Substitutions in a nanobody against a pilus biosynthesis protein Q domain

The target was the toxin co-regulated pilus biosynthesis protein Q C-terminal domain-containing protein from Oxalobacteraceae.

Target sequence: MPPAPVKAAPPPLPTWEILPRDRSVRTALERWTASAGWQLSWELAVDYPVVARTSISGTFETAVEAVAQSLERAEVPVKAVMYRGNRVLRIVAKGSE

Starting nanobody, numbered sequentially along the chain: QVQLVESGGGLVQSGDSLRLSCTASGRTSRLNVMGWYRQAPGKRRELVADILGERYPNYADSVKGRFTISRDNTKDTVYLQMNSLKPEDTAVYYCNARNLFRPLDYWGKGTQVTVSS

The predicted pose of the binder on its target:
């Protein structure tokens, strides 16, 4: 019998970047959802420019929550609603549901 | 307008700890990222750590596990706890504050950290 494998350290959490070349939050989330195997439903009439790079370490869900919180003081605050069963991310106005 | 004032730098020995503080004053309500950069002589300024809001830190690989960033928005202050310091950590440390979605980007004057072997 082969020996049990040495318990490996957990892999580093993925990094989710927002990049100025995305030009907007919607485009950054389109890229994230595509790489995570999710579908994006952007249900706002507005978008948010990206003017600086940042990185968020964590799960896809954590990164999405961080973006929503970073927009809490925007003119239209956002809420992220995630349906894990069919992997749909809805971006809606906070207080619209 | 925003001003950033760093404190807490100094001369320490390898293995010691330091805590840096940076307090923002002025129109601070739109600063959603605060953090620390460092620059050693002859090197480019590099990110050490930043934090989005109060809950989403990000660290350079060279400091992971040794440094901890935290932020208290009621005091407009970001902290960097630096443990297990090495001579390679010697640099001027600059506080930075910015917004991801607006062209707001502010820098402190820097504080020297020197780690002797």

All structures and binding effects here were computed from modelled interfaces, not measured.

With L52G in place, predicted binding was far weaker than for the starting design. The binder's Leu52, in CDR2, had rested against the target's Ile56, Ala66 and Ser70. Glycine left no side chain to cover that largely nonpolar patch, which may be why no reliable complex emerged.

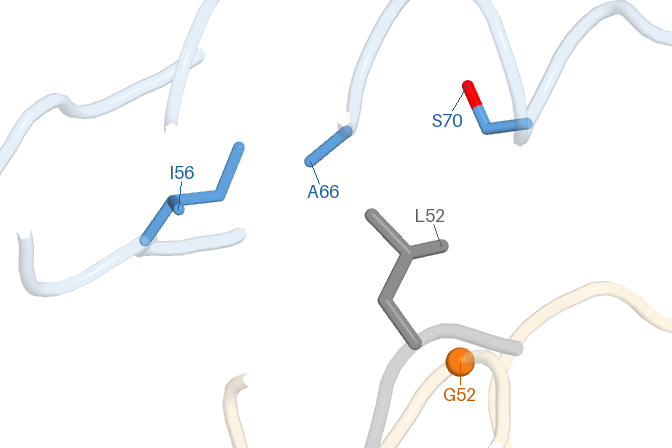
L52G laid onto the earlier design's pose, with the old side chain in gray, the new residue in orange and the target's Ile56, Ala66 and Ser70 in blue. Each close-up shows one of several predicted models, with close polar atoms joined by dashes; some don't hold up in repeat predictions, and the text doesn't count them.

The next candidate, N99V, was predicted to underperform the running best badly. Asn99 in the binder's CDR3 had only grazed the target's Val51 and Ala52, yet the valine variant could not be placed with confidence. Such faint contacts did not explain the loss.

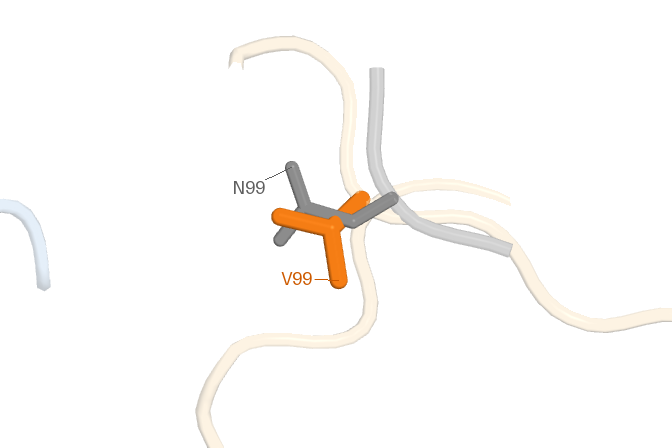
N99V, with no target residue close enough to show.

The F101N substitution sharply decreased predicted affinity. The binder's Phe101, also in CDR3, had nestled among the target's Val25, Val50, Ser70 and Leu71. Asparagine was probably too small and polar for this hydrophobic pocket, and the binding mode became uncertain.

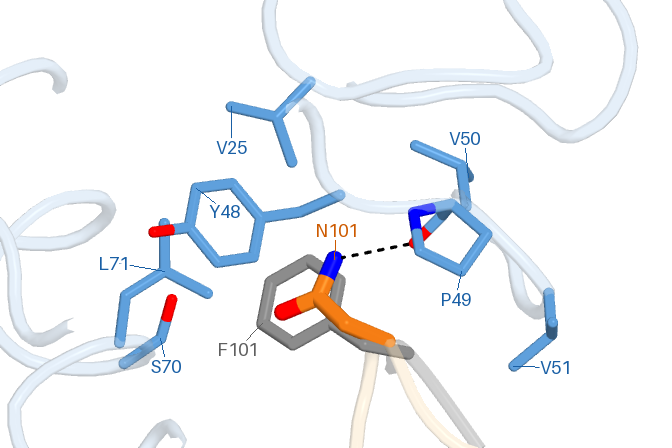
F101N among target residues including Val25, Val50, Ser70 and Leu71.

N99S scored as a predicted gain and became the running best. Serine brushed the target's Val51 and Ala52 as lightly as asparagine had. Elsewhere, the binder's Asn32 and Asn58 gained hydrogen bonds to the backbone of the target's Ser70 and Ser55, respectively, while its Leu52 lost contact with Ser70. The smaller residue may have let the loops settle differently.

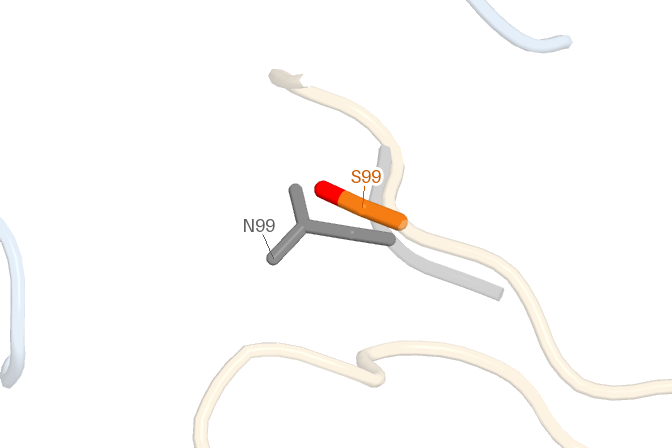
N99S, with no target residue within drawing range.

The S99W variant showed much poorer predicted binding. The binder's Ser99 had made only glancing contact with the target's Val51 and Ala52, and with tryptophan there was no dependable pose. The bulky indole may have crowded the loop.

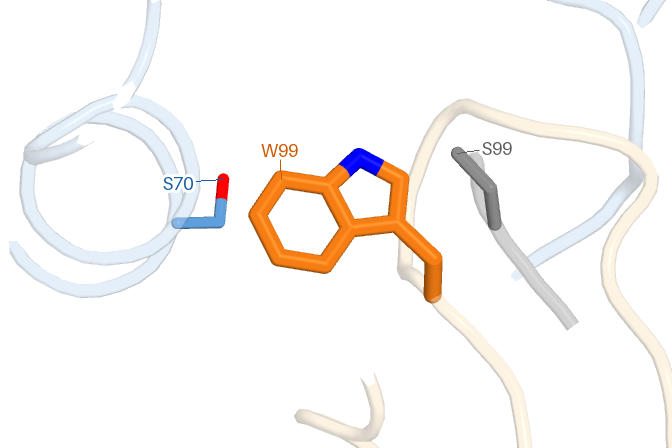
S99W beside the target's Ser70.

In the modelled complex, the R102L variant bound far less favorably than the running best. Arg102 in the binder's CDR3 had scarcely reached the target's Val51, but trading it for an uncharged leucine left the docking unresolved. The contacts offered no clear reason.

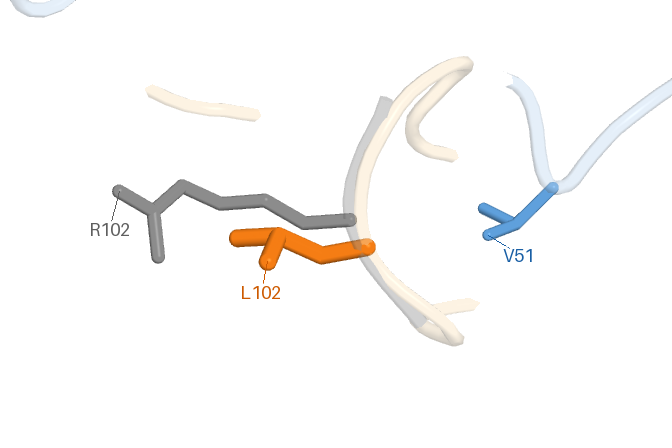
R102L near the target's Val51.

With Y56L, binding was expected to be much weaker. The binder's Tyr56, in CDR2, had lain against Thr62 and Ala66 on a target helix, and the leucine variant found no convincing orientation. A branched aliphatic side chain apparently could not stand in for the flat ring.

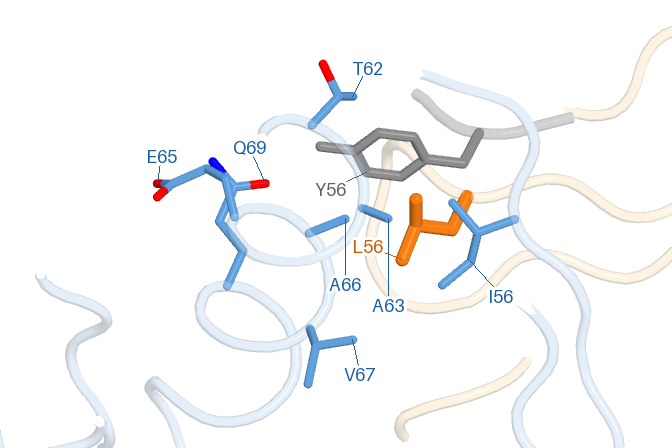
Y56L with target residues including Ile56, Thr62 and Ala66.

L52T fell far short of the running best in the predictions. The binder's Leu52 now leaned on the target's Ile56, and threonine gave no trustworthy complex. Being shorter and more polar, it presumably covered that hydrophobic side chain poorly.

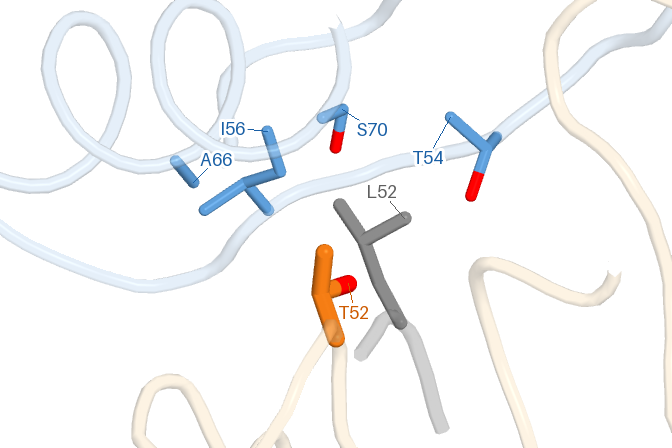
L52T with the target's Thr54, Ile56, Ala66 and Ser70.

F101Y increased predicted affinity and was carried forward alongside N99S. The binder's Phe101 had been touching the target's Val25, Ser70 and Leu71. Tyrosine kept those contacts, regained Val50 and added a hydrogen bond to Ser70, suggesting that the pocket suited an aromatic ring with a polar tip. The binder's Arg55 also gained a salt bridge to the target's Glu65, while its Asn58 exchanged a backbone hydrogen bond with the target's Ser55 for packing against that residue.

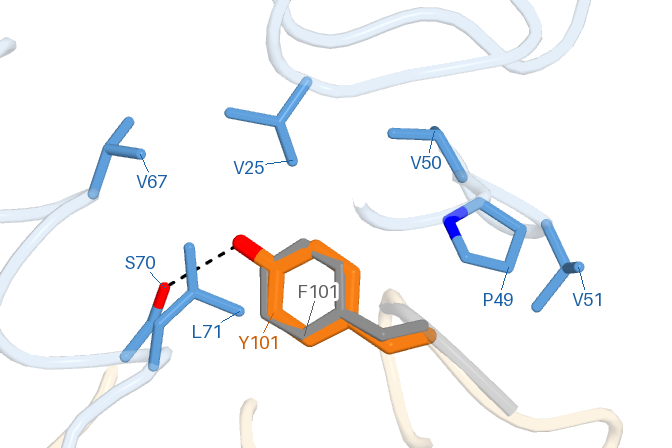
F101Y among target residues including Val25, Val50, Ser70 and Leu71.

For S99Y, the computed verdict was a heavy loss. Serine's slight contact with the target's Val51 and Ala52 gave way to a complex that could not be modelled reliably. As with tryptophan, a ring seemed too large for this binder position.

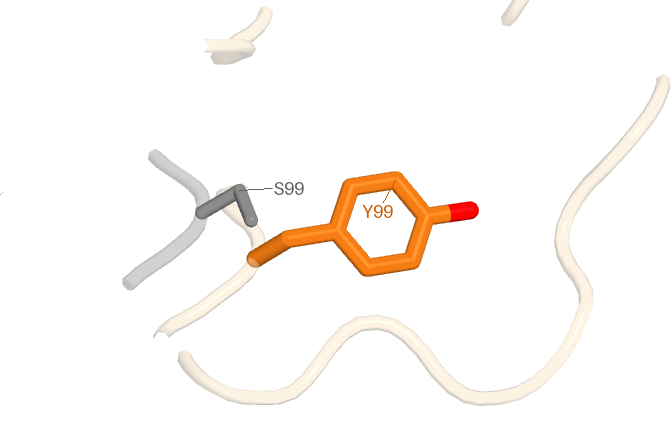
S99Y, with no target residue near enough to appear.

The R98S variant showed far poorer predicted binding. Arg98 in the binder's CDR3 had hydrogen-bonded to the backbone of the target's Arg53, whereas serine, probably too short, held no steady contact. The binder's Asn58 also stopped packing against the target's Ser55. A backbone hydrogen bond gained between the binder's Leu100 and the target's Ala52 did not compensate.

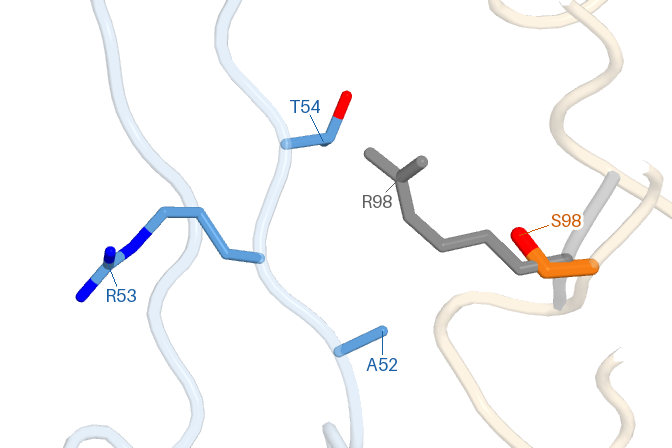
R98S beside the target's Ala52, Arg53 and Thr54.

Y101V was modelled as binding much less favorably than the running best. The binder's Tyr101 had contacted the target's Val25, Val50, Ser70 and Leu71 and hydrogen-bonded to Ser70, while valine produced no credible pose. Together with the asparagine result, this suggested that the pocket needed the size of a ring, and that hydrophobicity alone was insufficient.

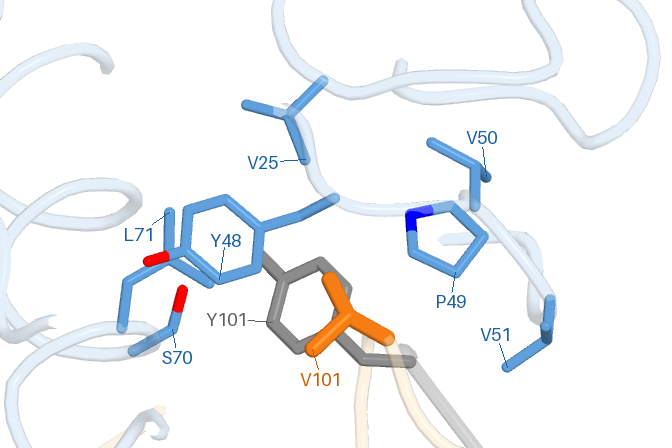
Y101V with target residues including Val25, Val50, Ser70 and Leu71.

With S99M in place, predicted binding was again far weaker. Methionine replaced a serine that only skimmed the target's Val51 and Ala52, and the binder's placement became uncertain. Since valine and both aromatics had done the same, the position appeared to need a small polar residue, perhaps to preserve the shape of CDR3.

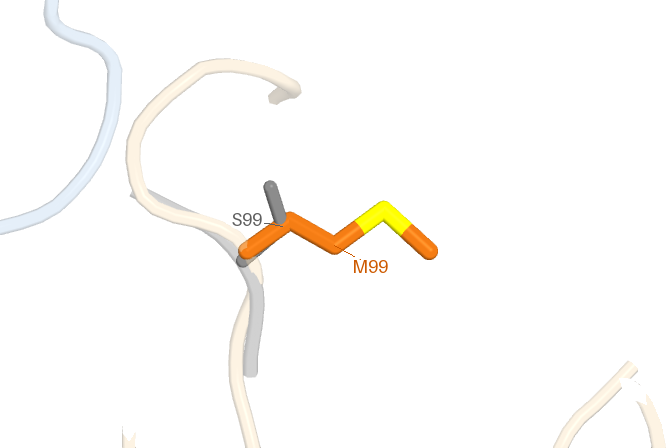
S99M, with no target residue in range.

L52E was predicted to underperform by a wide margin. The binder's Leu52 had been in contact with the target's Ile56 and Ala66, and glutamate yielded no well-defined complex. Burying a carboxylate against nonpolar groups would be costly, consistent with the need for a hydrophobic side chain that glycine and threonine had suggested.

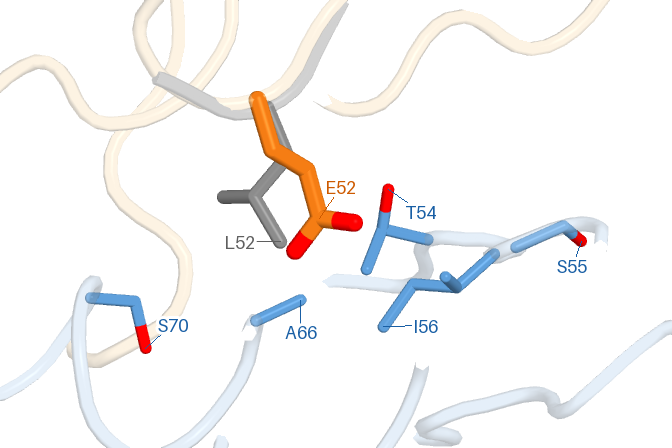
L52E laid onto the earlier design's pose, near target residues including Ile56, Ala66 and Ser70.

The R98Y substitution greatly increased predicted affinity and joined N99S and F101Y in the running best. Like arginine, the binder's Tyr98 hydrogen-bonded to the backbone of the target's Arg53, and it also lay against the target's Ala52. The binder's Asn58 recovered its hydrogen bond to the backbone of the target's Ser55, although its Leu52 lost contact with the target's Ala66. Set beside the serine result, this implied that the position needed reach and hydrogen bonding but not a positive charge, with the ring adding useful packing.

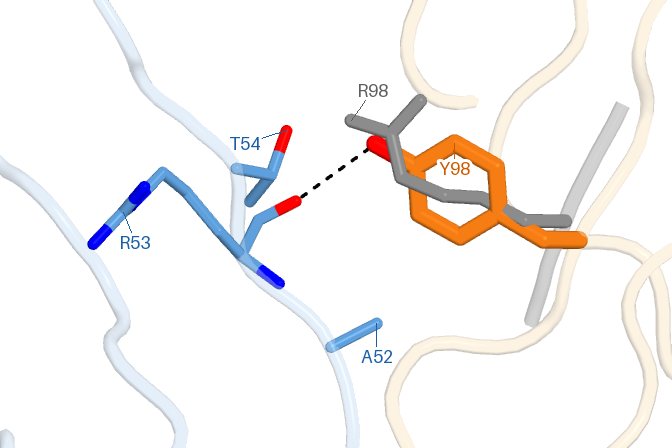
R98Y beside the target's Ala52, Arg53 and Thr54.

N58S came out as a predicted loss. Asn58 in the binder's CDR2 had both packed against the target's Ser55 and hydrogen-bonded to its backbone. Serine made only marginal contact, probably because it was too short to reach that strand.

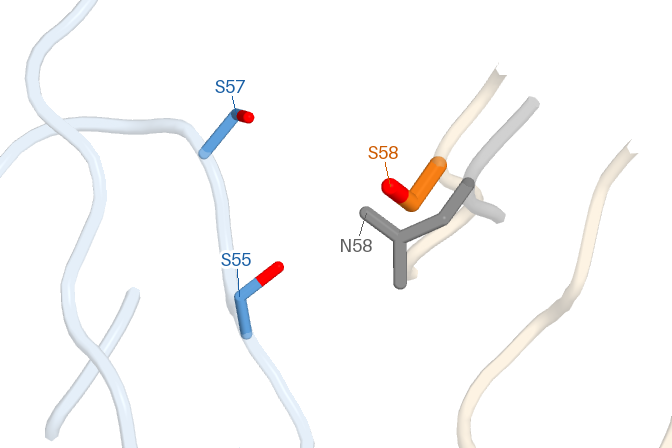
N58S near the target's Ser55 and Ser57.

The Y56N variant showed poorer predicted binding. The binder's Tyr56 had covered the target's Ile56, Thr62 and Ala66, which asparagine merely brushed. As with leucine, losing the broad ring was the likely cost. The contacts did not explain why this loss was milder, and the two substitutions were made in different backgrounds.

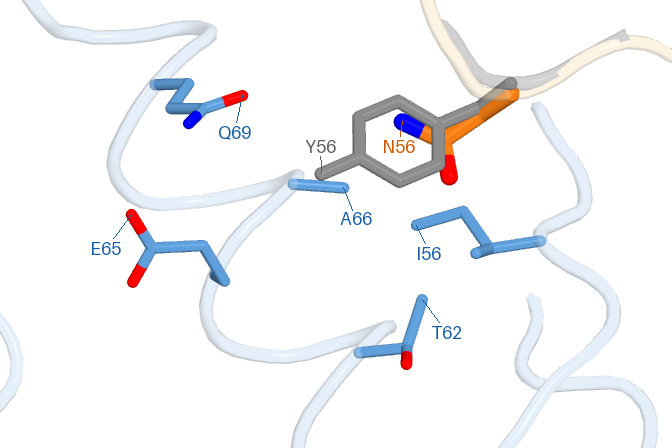
Y56N with target residues including Ile56, Thr62 and Ala66.

The best design overall carried R98Y, N99S and F101Y, all in CDR3. It had a confidently modelled interface and was predicted to bind far better than the starting nanobody.

Final sequence: QVQLVESGGGLVQSGDSLRLSCTASGRTSRLNVMGWYRQAPGKRRELVADILGERYPNYADSVKGRFTISRDNTKDTVYLQMNSLKPEDTAVYYCNAYSLYRPLDYWGKGTQVTVSS

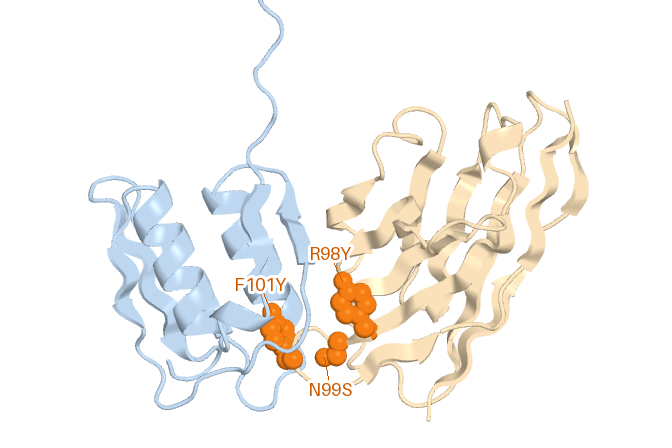
The final complex, with the target in pale blue, the binder in pale orange and the side chains that differ from the start as orange spheres.

For this target, the predictions favored an aromatic ring at binder position 101, preferably tyrosine, to fill the pocket formed by the target's Val25, Val50, Ser70 and Leu71 and hydrogen-bond to Ser70. They favored tyrosine at binder position 98 as well, lying against the target's Ala52 and reaching the backbone of its Arg53, with a small serine at binder position 99. In CDR2, they favored Leu52 against the target's Ile56, Tyr56 across its Ile56, Thr62 and Ala66, and Asn58 at the backbone of its Ser55.

Other modelled contacts were never tested by substitution. The binder's Leu100 paired backbone to backbone with the target's Val51 and packed against its Ala52 and Thr54. The binder's Arg55 engaged the target's Glu65 and Gln69, its Arg30 engaged Glu75 and the Arg73 backbone, and its Asn32 bonded to the Ser70 backbone.

On the binder, the predictions argued against removing the rings at 56 and 101, putting small, polar or charged residues at 52, shortening 58 or 98 to serine, and placing bulky or hydrophobic residues at 99. They also favored keeping Arg102 over leucine. Positions 99 and 102 hardly met the target, yet both were highly sensitive, so light contact was a poor guide to which residues could safely be changed.